# A nanobody against a Clostridium felsineum flavodoxin domain

The surface we are looking at is a pair of helices and their neighboring loops on a flavodoxin domain-containing protein from Clostridium felsineum. Our binder, a nanobody, covers it with its three CDR loops and some framework. Every structure here is predicted, and every change in binding is a computer model's judgment of those structures, with nothing measured.

Here is the target: MNNIKMEVRYYTQSGNTKKIADTIAEALDLKAFSIKTPINKKVDLLFLGASVYWGGINKNMKEFIDNMSAENIGRVAIFSTSAMKENAYTEIKKRIEKRGIKVEERDYYCKGSFKIFNKNKPDIEDLQRAANFAKSFL

And here is the starting nanobody: QVQLQESGGGLVQPGGSLRLSCAASGSISNYNFVGWYRQAPGKQREPVAISIINVGEFYAEPVKGRFTISRDNAQNKVYLQMNSLKPEDTAVYYCWLEKGLTLKDSWGQGTQVTVSS

Structure prediction before any mutation:
């Protein structure tokens, strides 16, 4: 059914997570917003994107998660980019679940470019995988 | 769902250029994803260039700097400018469109590009 209310929120350090967020949003005919835009109305499925480049979750993302309400958010699908090897899915998932909010088992991860690491990431295949990830929830 | 027809393929020498054109039977302005794929003999179809509305244009690594995707919404056409062609670029090239909020996409029939001395 196409009546699911969906939104996309992201935090990005170097623009890599924004590219993924915008691609997910376009696959769903939505617009992505940074976590500076609050969630003030009911959302059935929130796509939440994190940038992980220094190990762990950025403080602004932590604050965003800590202010989430199960009254307004049905469930979360996590996507992330990192320069090294880390997928922060488990840490982010645990923090969201402390708010009483369900987290989708499917997540999206890709490497992003930073300084000399992962040049040319995200690439065309990463963007296609992001679009397919988004559409898997339709 | 629009119908797509490619043209502009052919035989070209290494270092040459070709411009592929994809004519759509209807409006392409509402398609969030527009792209070109290619398939060489014995290989899987692979993306070459994708234009994502509001995000940008993205290219497979072997073609970066040599190929340019564009679209003309007024004429319902998609183009692929291919410069500095190499034998490795030999393939059938397919035009592709996809709308958001749908699991369906549209594919052209393909046009052959052959790069040979």
């Amino acid at each position: 059914m196409n009546n699911i209310k969906m939104e996309v929120r992201y935090y990005t350090q170097s623009g890599n997570t924004k590219k993924i967020a915008d691609t997910i949003a376009e696959a769903l005919d939505l617009k992505a917003f940074s976590i500076k835009t609050p969630i003030n109305k009911k959302v059935d499925l929130l796509f939440l994107g994190a940038s992980v480049y220094w190990g762990g979750i950025n403080k602004n993302m932590k604050e965003f998660i800590d202010n989430m309400s199960a009254e307004n958010i049905g469930r979360v699908a996590i996507f992330s980019t990192s320069a090294m090897k880390e997928n922060a899915y488990t840490e982010i998932k645990k923090r969201i679940e402390k708010r009483g909010i369900k987290v989708e088992e499917r997540d999206y991860y890709c490497k992003g470019s930073f300084k000399i690491f992962n040049k040319n990431k995200p690439d065309i295949e990463d963007l296609q995988r992001a679009a397919n990830f988004a559409k898997s929830f339709l | 769902q629009v119908q797509l027809q490619e043209s502009g393929g052919g035989l070209v020498q290494p270092g040459g250029s070709l411009r592929l054109s994809c004519a759509a039977s209807g409006s392409i302005s509402n398609y969030n994803f527009v792209g070109w794929y290619r398939q060489a003999p014995g290989k899987q179809r692979e993306p070459v260039a994708i234009s994502i509305i509001n995000v940008g244009e993205f290219y497979a690594e072997p073609v970066k700097g040599r190929f340019t995707i564009s679209r003309d919404n007024a004429q319902n056409k998609v183009y692929l400018q291919m410069n500095s062609l190499k034998p490795e670029d030999t393939a059938v090239y397919y035009c592709w469109l996809e709308k958001g909020l749908t699991l369906k996409d549209s594919w052209g029939q393909g046009t052959q590009v052959t790069v040979s001395s």

Numbering is sequential along each chain, without an antibody scheme. One target helix presents D22, T23, E26 and A27, with D29 just beyond; the other presents I124, L127, Q128, A131 and K135. Each round edits the best design so far, which we call the template.

## CDR3 beside the target's K135

We begin with T to D at position 102 in CDR3, where the threonine's backbone hydrogen-bonds to the target's K135. Should the binder carry this edit, its predicted affinity falls sharply. The model finds no convincing pose. An acid near a lysine sounds attractive, but the original bond uses the backbone, and the surrounding surface may be too acidic to welcome more negative charge.

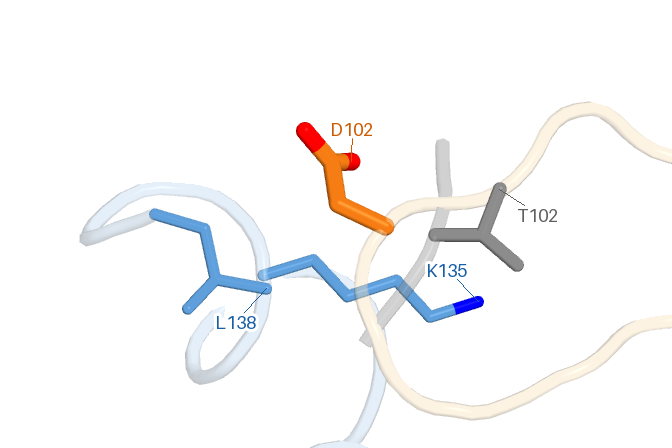
T to D at position 102 near the target's K135 and L138, with the old side chain gray, the new one orange and target residues blue. Only one of the repeated predictions is pictured each time, with dashes for its possible hydrogen bonds; some don't hold up in repeat predictions, and the text doesn't count them.

Next comes E to N at position 98, whose glutamate forms a salt bridge with the target's K135. Predicted binding far surpasses that of the template, and we carry the edit forward. N98 still reaches K135, now through a hydrogen bond. A neutral amide plausibly keeps the contact while sparing the binder a charge that is costly to bring against this surface.

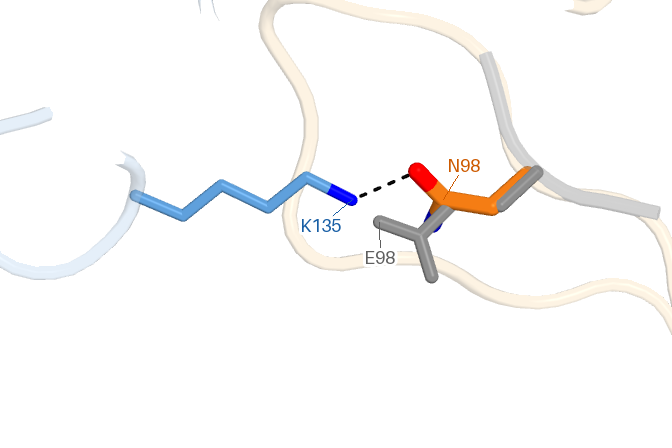
E to N at position 98, with the target's K135.

## CDR1 and CDR2 across the helices

Round three pairs N to D at position 32 with N to T at position 98. N32, in CDR1, hydrogen-bonds to the backbone of the target's E26 and to D29, while N98 bonds to K135. On this pairing, modelled binding suffers badly. No reliable pose emerges. Aspartate would face acids and threonine might fall short of the lysine, but this round cannot separate the two.

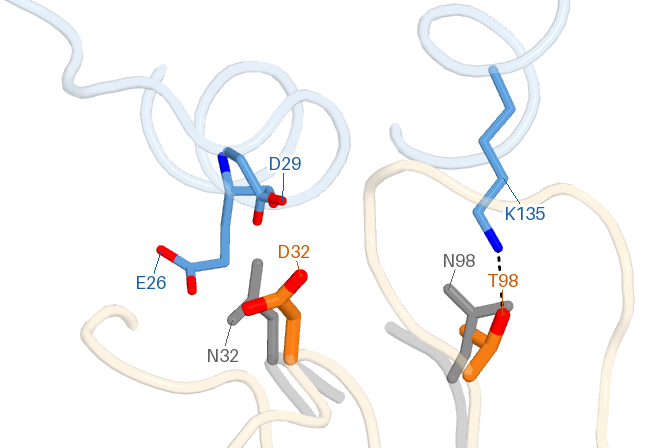
N to D at position 32 and N to T at position 98, with the target's E26, D29 and K135.

Now we combine F to M at position 33 with I to Y at position 52. F33 lies against the target's T23, E26, A27 and A131, and I52 against E26 and L127. Seemingly, this variant's computed affinity is much lower than the template's. M33 keeps only A27, while Y52 rests on T23 and L127 and hydrogen-bonds to Q128. The binder gains backbone bonds to E26, but N98 loses K135, and the binder's E46 approaches the like-charged target E125. Together, the edits appear to seat the nanobody less favorably.

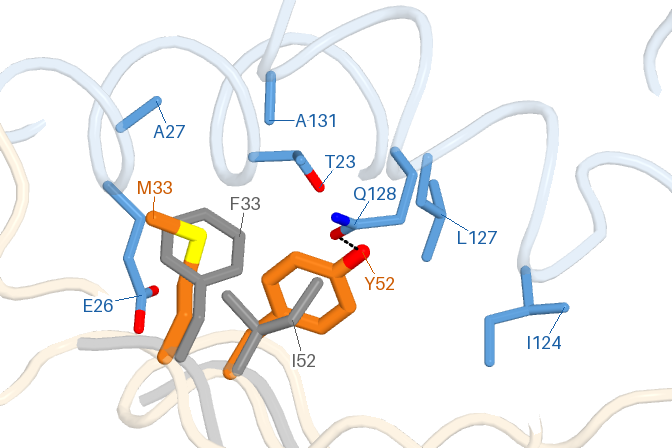
F to M at position 33 and I to Y at position 52, with target residues including T23, A27, L127 and Q128.

Round five is I to T at position 53, a CDR2 residue leaning on the target's E26. The edit seems to leave predicted affinity about intact, and the template stays. T53 leans on E26 too, suggesting that this contact does not need a fully hydrophobic side chain.

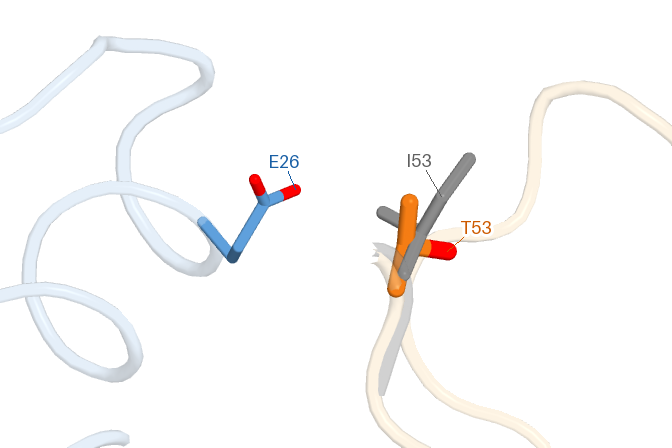
I to T at position 53, with the target's E26.

Then we have F to L at position 33, replacing the ring that touches both target helices. We note that this greatly weakens predicted affinity. The model cannot settle on a pose. Leucine is hydrophobic too, so the ring's breadth and flatness probably matter for spanning the small A27 and A131.

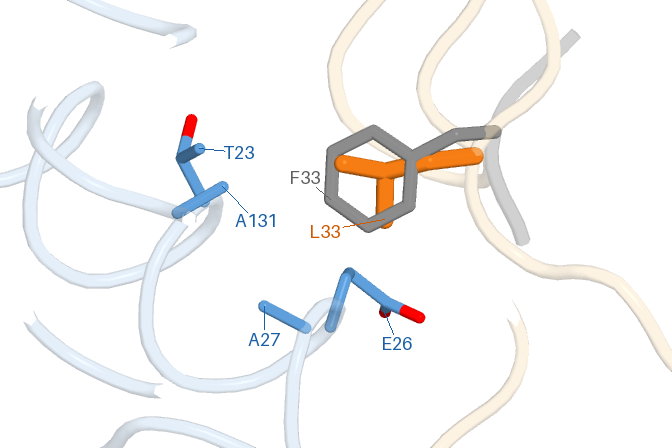
F to L at position 33, with the target's T23, E26, A27 and A131.

Round seven brings I to P at position 50 and Y to W at position 59. I50 sits against the target's I124 and Q128; Y59 only grazes I124. With both edits aboard, expected affinity drops steeply. There is no dependable pose. Proline could disrupt the strand leading into CDR2, or tryptophan could crowd its neighbors, and we cannot apportion the blame.

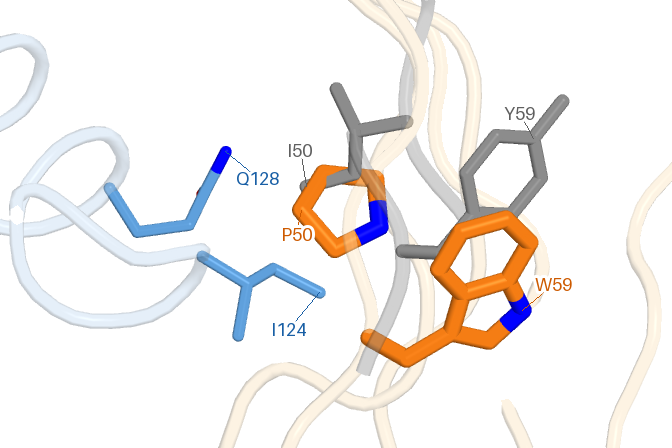
I to P at position 50 and Y to W at position 59, with the target's I124 and Q128.

Staying in CDR2, we take I to V at position 52 and N to Q at position 54. I52 touches the target's E26 and L127, and N54 hydrogen-bonds to E26. Modelled binding trails the template's by a wide margin. Again the pose is unresolved. One side chain shrinks by a carbon and the other grows by one, so the fit around E26 may depend on exact length at either position.

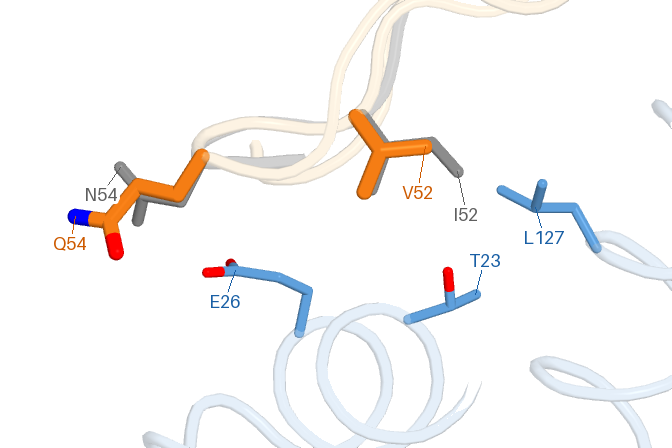
I to V at position 52 and N to Q at position 54, with the target's T23, E26 and L127.

## The flanks of the site

Round nine is L to F at position 103, where the CDR3 leucine rests on the target's K135. Here, computed binding is essentially unaffected, and we keep the template. F103 has no lasting contact with the target, while the binder's L101 and T102 settle against L138, perhaps making up the difference.

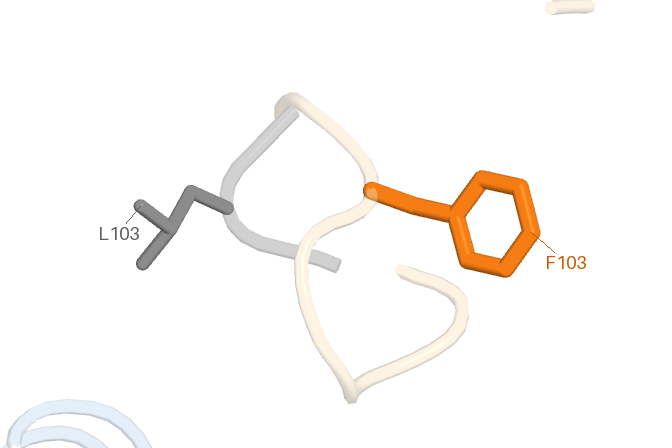
L to F at position 103, with the old binder laid onto the new pose and no target residue near enough to draw.

On the other flank, we revisit I to T at position 53, together with F to H at position 58. I53 touches the target's E26, and F58 touches K19, I124 and L127. The pair's predicted affinity appears higher, and both edits enter the template. T53 keeps E26; H58 keeps I124 and L127 but leaves K19. Since threonine alone changed little, histidine is the likelier contributor, though it is never tested alone. A smaller, more polar ring may suit this edge of the site.

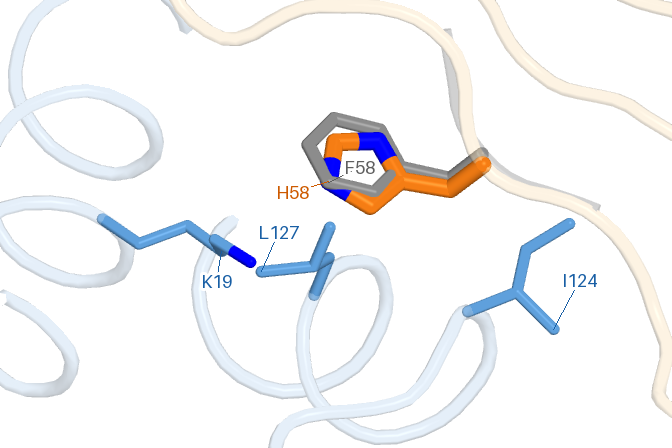
F to H at position 58, with the target's K19, I124 and L127.

## Around the target's E26 to D29

Round eleven is N to F at position 32, whose amide now hydrogen-bonds to both the backbone and side chain of the target's E26. The edit seems to diminish modelled affinity severely. No trustworthy pose results. A phenyl ring cannot donate those bonds, and it probably crowds a polar spot.

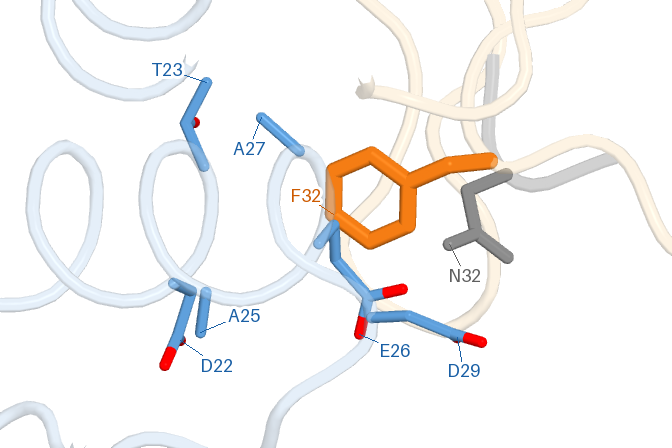
N to F at position 32, laid onto the earlier design's pose, with target residues including E26, A27 and D29.

Next we pair F to H at position 33 with L to Y at position 101. F33 bridges the helices, while L101 touches the target's L28 and D29 and makes a backbone-to-backbone hydrogen bond with A27. Note that together they weaken predicted affinity a great deal. The placement becomes uncertain. Histidine may be too small and polar, or tyrosine too bulky; neither is isolated.

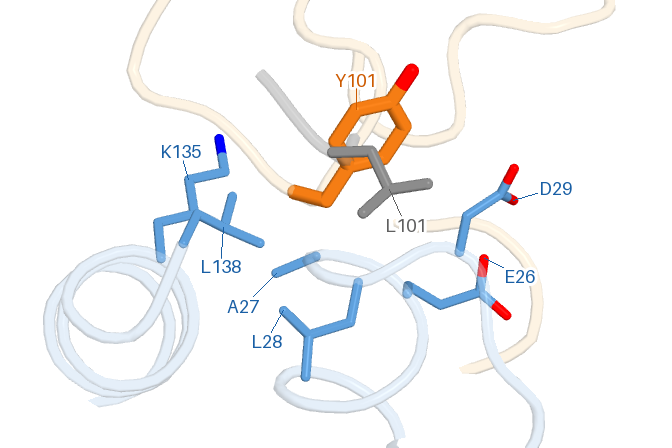
L to Y at position 101, laid onto the earlier design's pose, with target residues including A27, L28, D29 and L138.

Round thirteen is G to P at position 100, where the glycine only brushes the target's E26 and A27. Should the binder carry proline, its expected affinity rises, and this becomes our template. P100 rests against D29, and the binder's K99 gains a backbone bond to K135, although T53 leaves E26 and H58 leaves I124. Proline restricts the backbone, so it may hold CDR3 in a shape that fits.

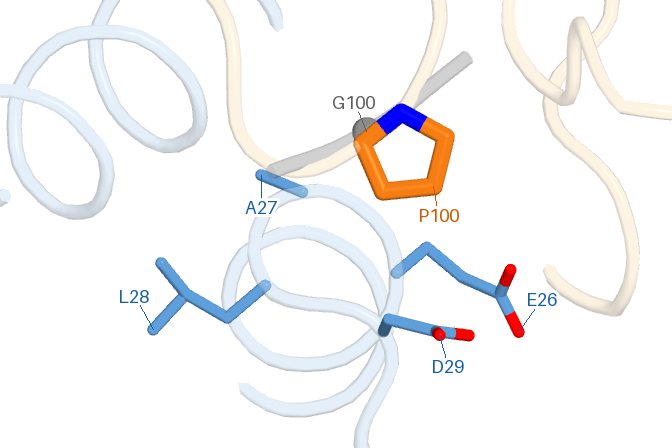
G to P at position 100, with the target's E26, A27, L28 and D29.

We return to N to D at position 32, this time alone, replacing the amide bonded to the target's E26. Predicted binding lags far behind the template's. D32 puts negative charge close to E26 and D29, and a new contact between the binder's H58 and the target's K19 evidently does not compensate. Repulsion and the lost hydrogen-bond donor are the likely causes, and could be enough to explain round three.

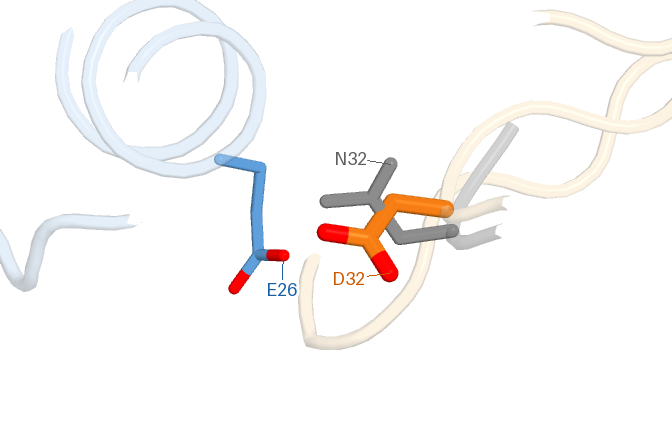
N to D at position 32, with the target's E26.

Now consider L to M at position 101, where leucine touches the target's L28, D29 and L138 and bonds to A27 through its backbone. Modelled binding is about unchanged, so leucine stays. M101 keeps the packing and reaches the target's M1, but lacks the A27 bond. The binder's K99 gains a salt bridge to D29, while N98 and K99 lose their bonds to K135 and P100 leaves D29. The gains and losses may simply cancel.

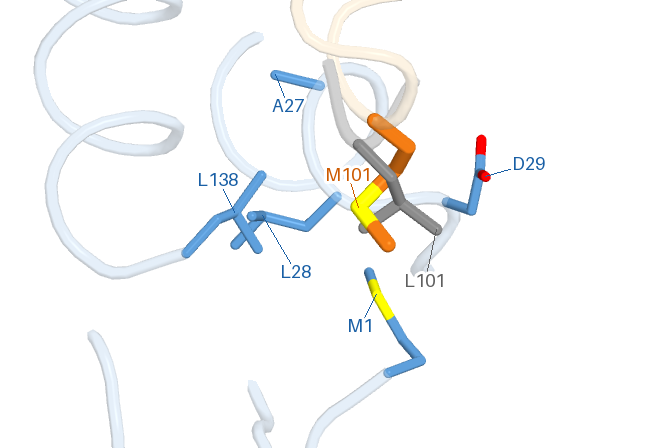
L to M at position 101, with the target's M1, A27, L28, D29 and L138.

## CDR2 beside the target's I124

Round sixteen is Y to K at position 59, whose tyrosine just skims the target's I124. The variant's computed affinity comes out lower than the template's. K59 makes no consistent target contact. CDR3 again trades its N98 and K99 bonds to K135 for a salt bridge to D29, but that also happened harmlessly last round, so the contacts do not explain the decline.

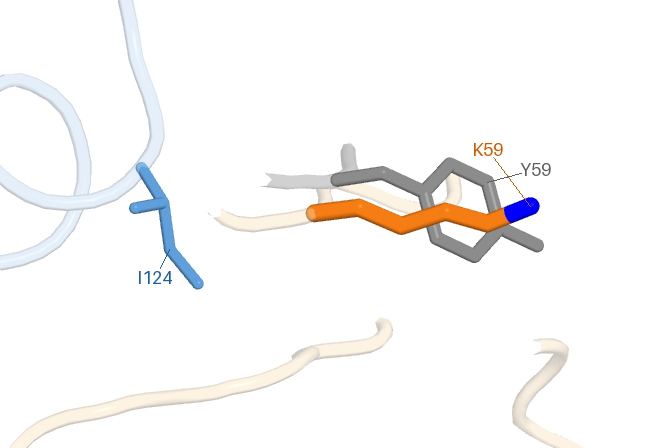
Y to K at position 59, with the target's I124.

Then comes I to V at position 50, where isoleucine lies against the target's I124 and Q128. The edit seems to diminish predicted affinity. V50 keeps I124 but loses Q128, and CDR3 shifts in the same way. Isoleucine's extra carbon probably fills space against this helix.

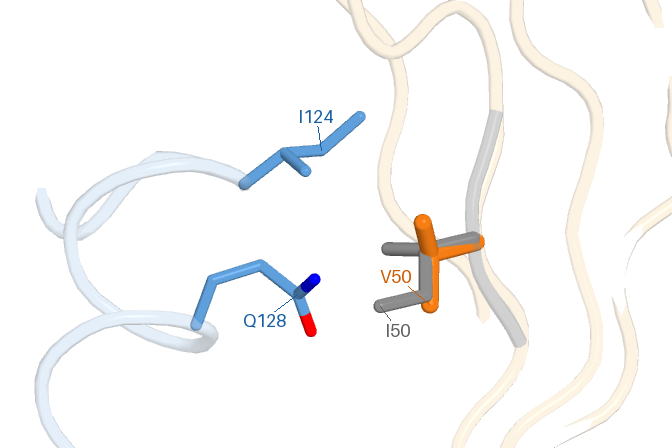
I to V at position 50, with the target's I124 and Q128.

## What this surface wants

The best design is the template from round thirteen, predicted to bind far better than the start. It carries I to T at position 53, F to H at position 58, E to N at position 98 and G to P at position 100.

Its sequence is: QVQLQESGGGLVQPGGSLRLSCAASGSISNYNFVGWYRQAPGKQREPVAISITNVGEHYAEPVKGRFTISRDNAQNKVYLQMNSLKPEDTAVYYCWLNKPLTLKDSWGQGTQVTVSS

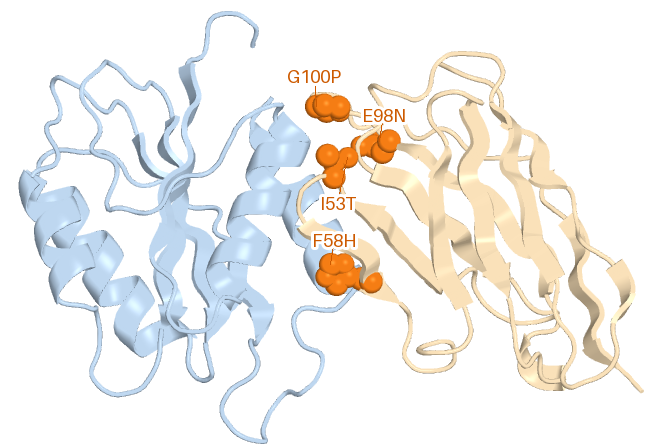
The whole final complex, with the target pale blue, the binder pale orange and side chains that differ from the start as orange spheres.

The predictions favor a binder with a neutral hydrogen-bond donor, N32, facing the target's E26, and a broad hydrophobic ring, F33, spanning both helices. They favor full-length I50 against the target's I124 and Q128, and keeping Y59. The binder's I52 and N54 also hold the region around E26, though they are only tested alongside other edits.

In CDR3, the model prefers a neutral amide at position 98 for the target's K135 and proline at 100 beside D29, with leucine or methionine at 101. Positions 53 and 103 have some latitude, and histidine at 58 is favored in company with T53. What the predictions warn against is acid at positions 32, 98 and 102, a bulky ring at 32, and smaller side chains at 33 and 50.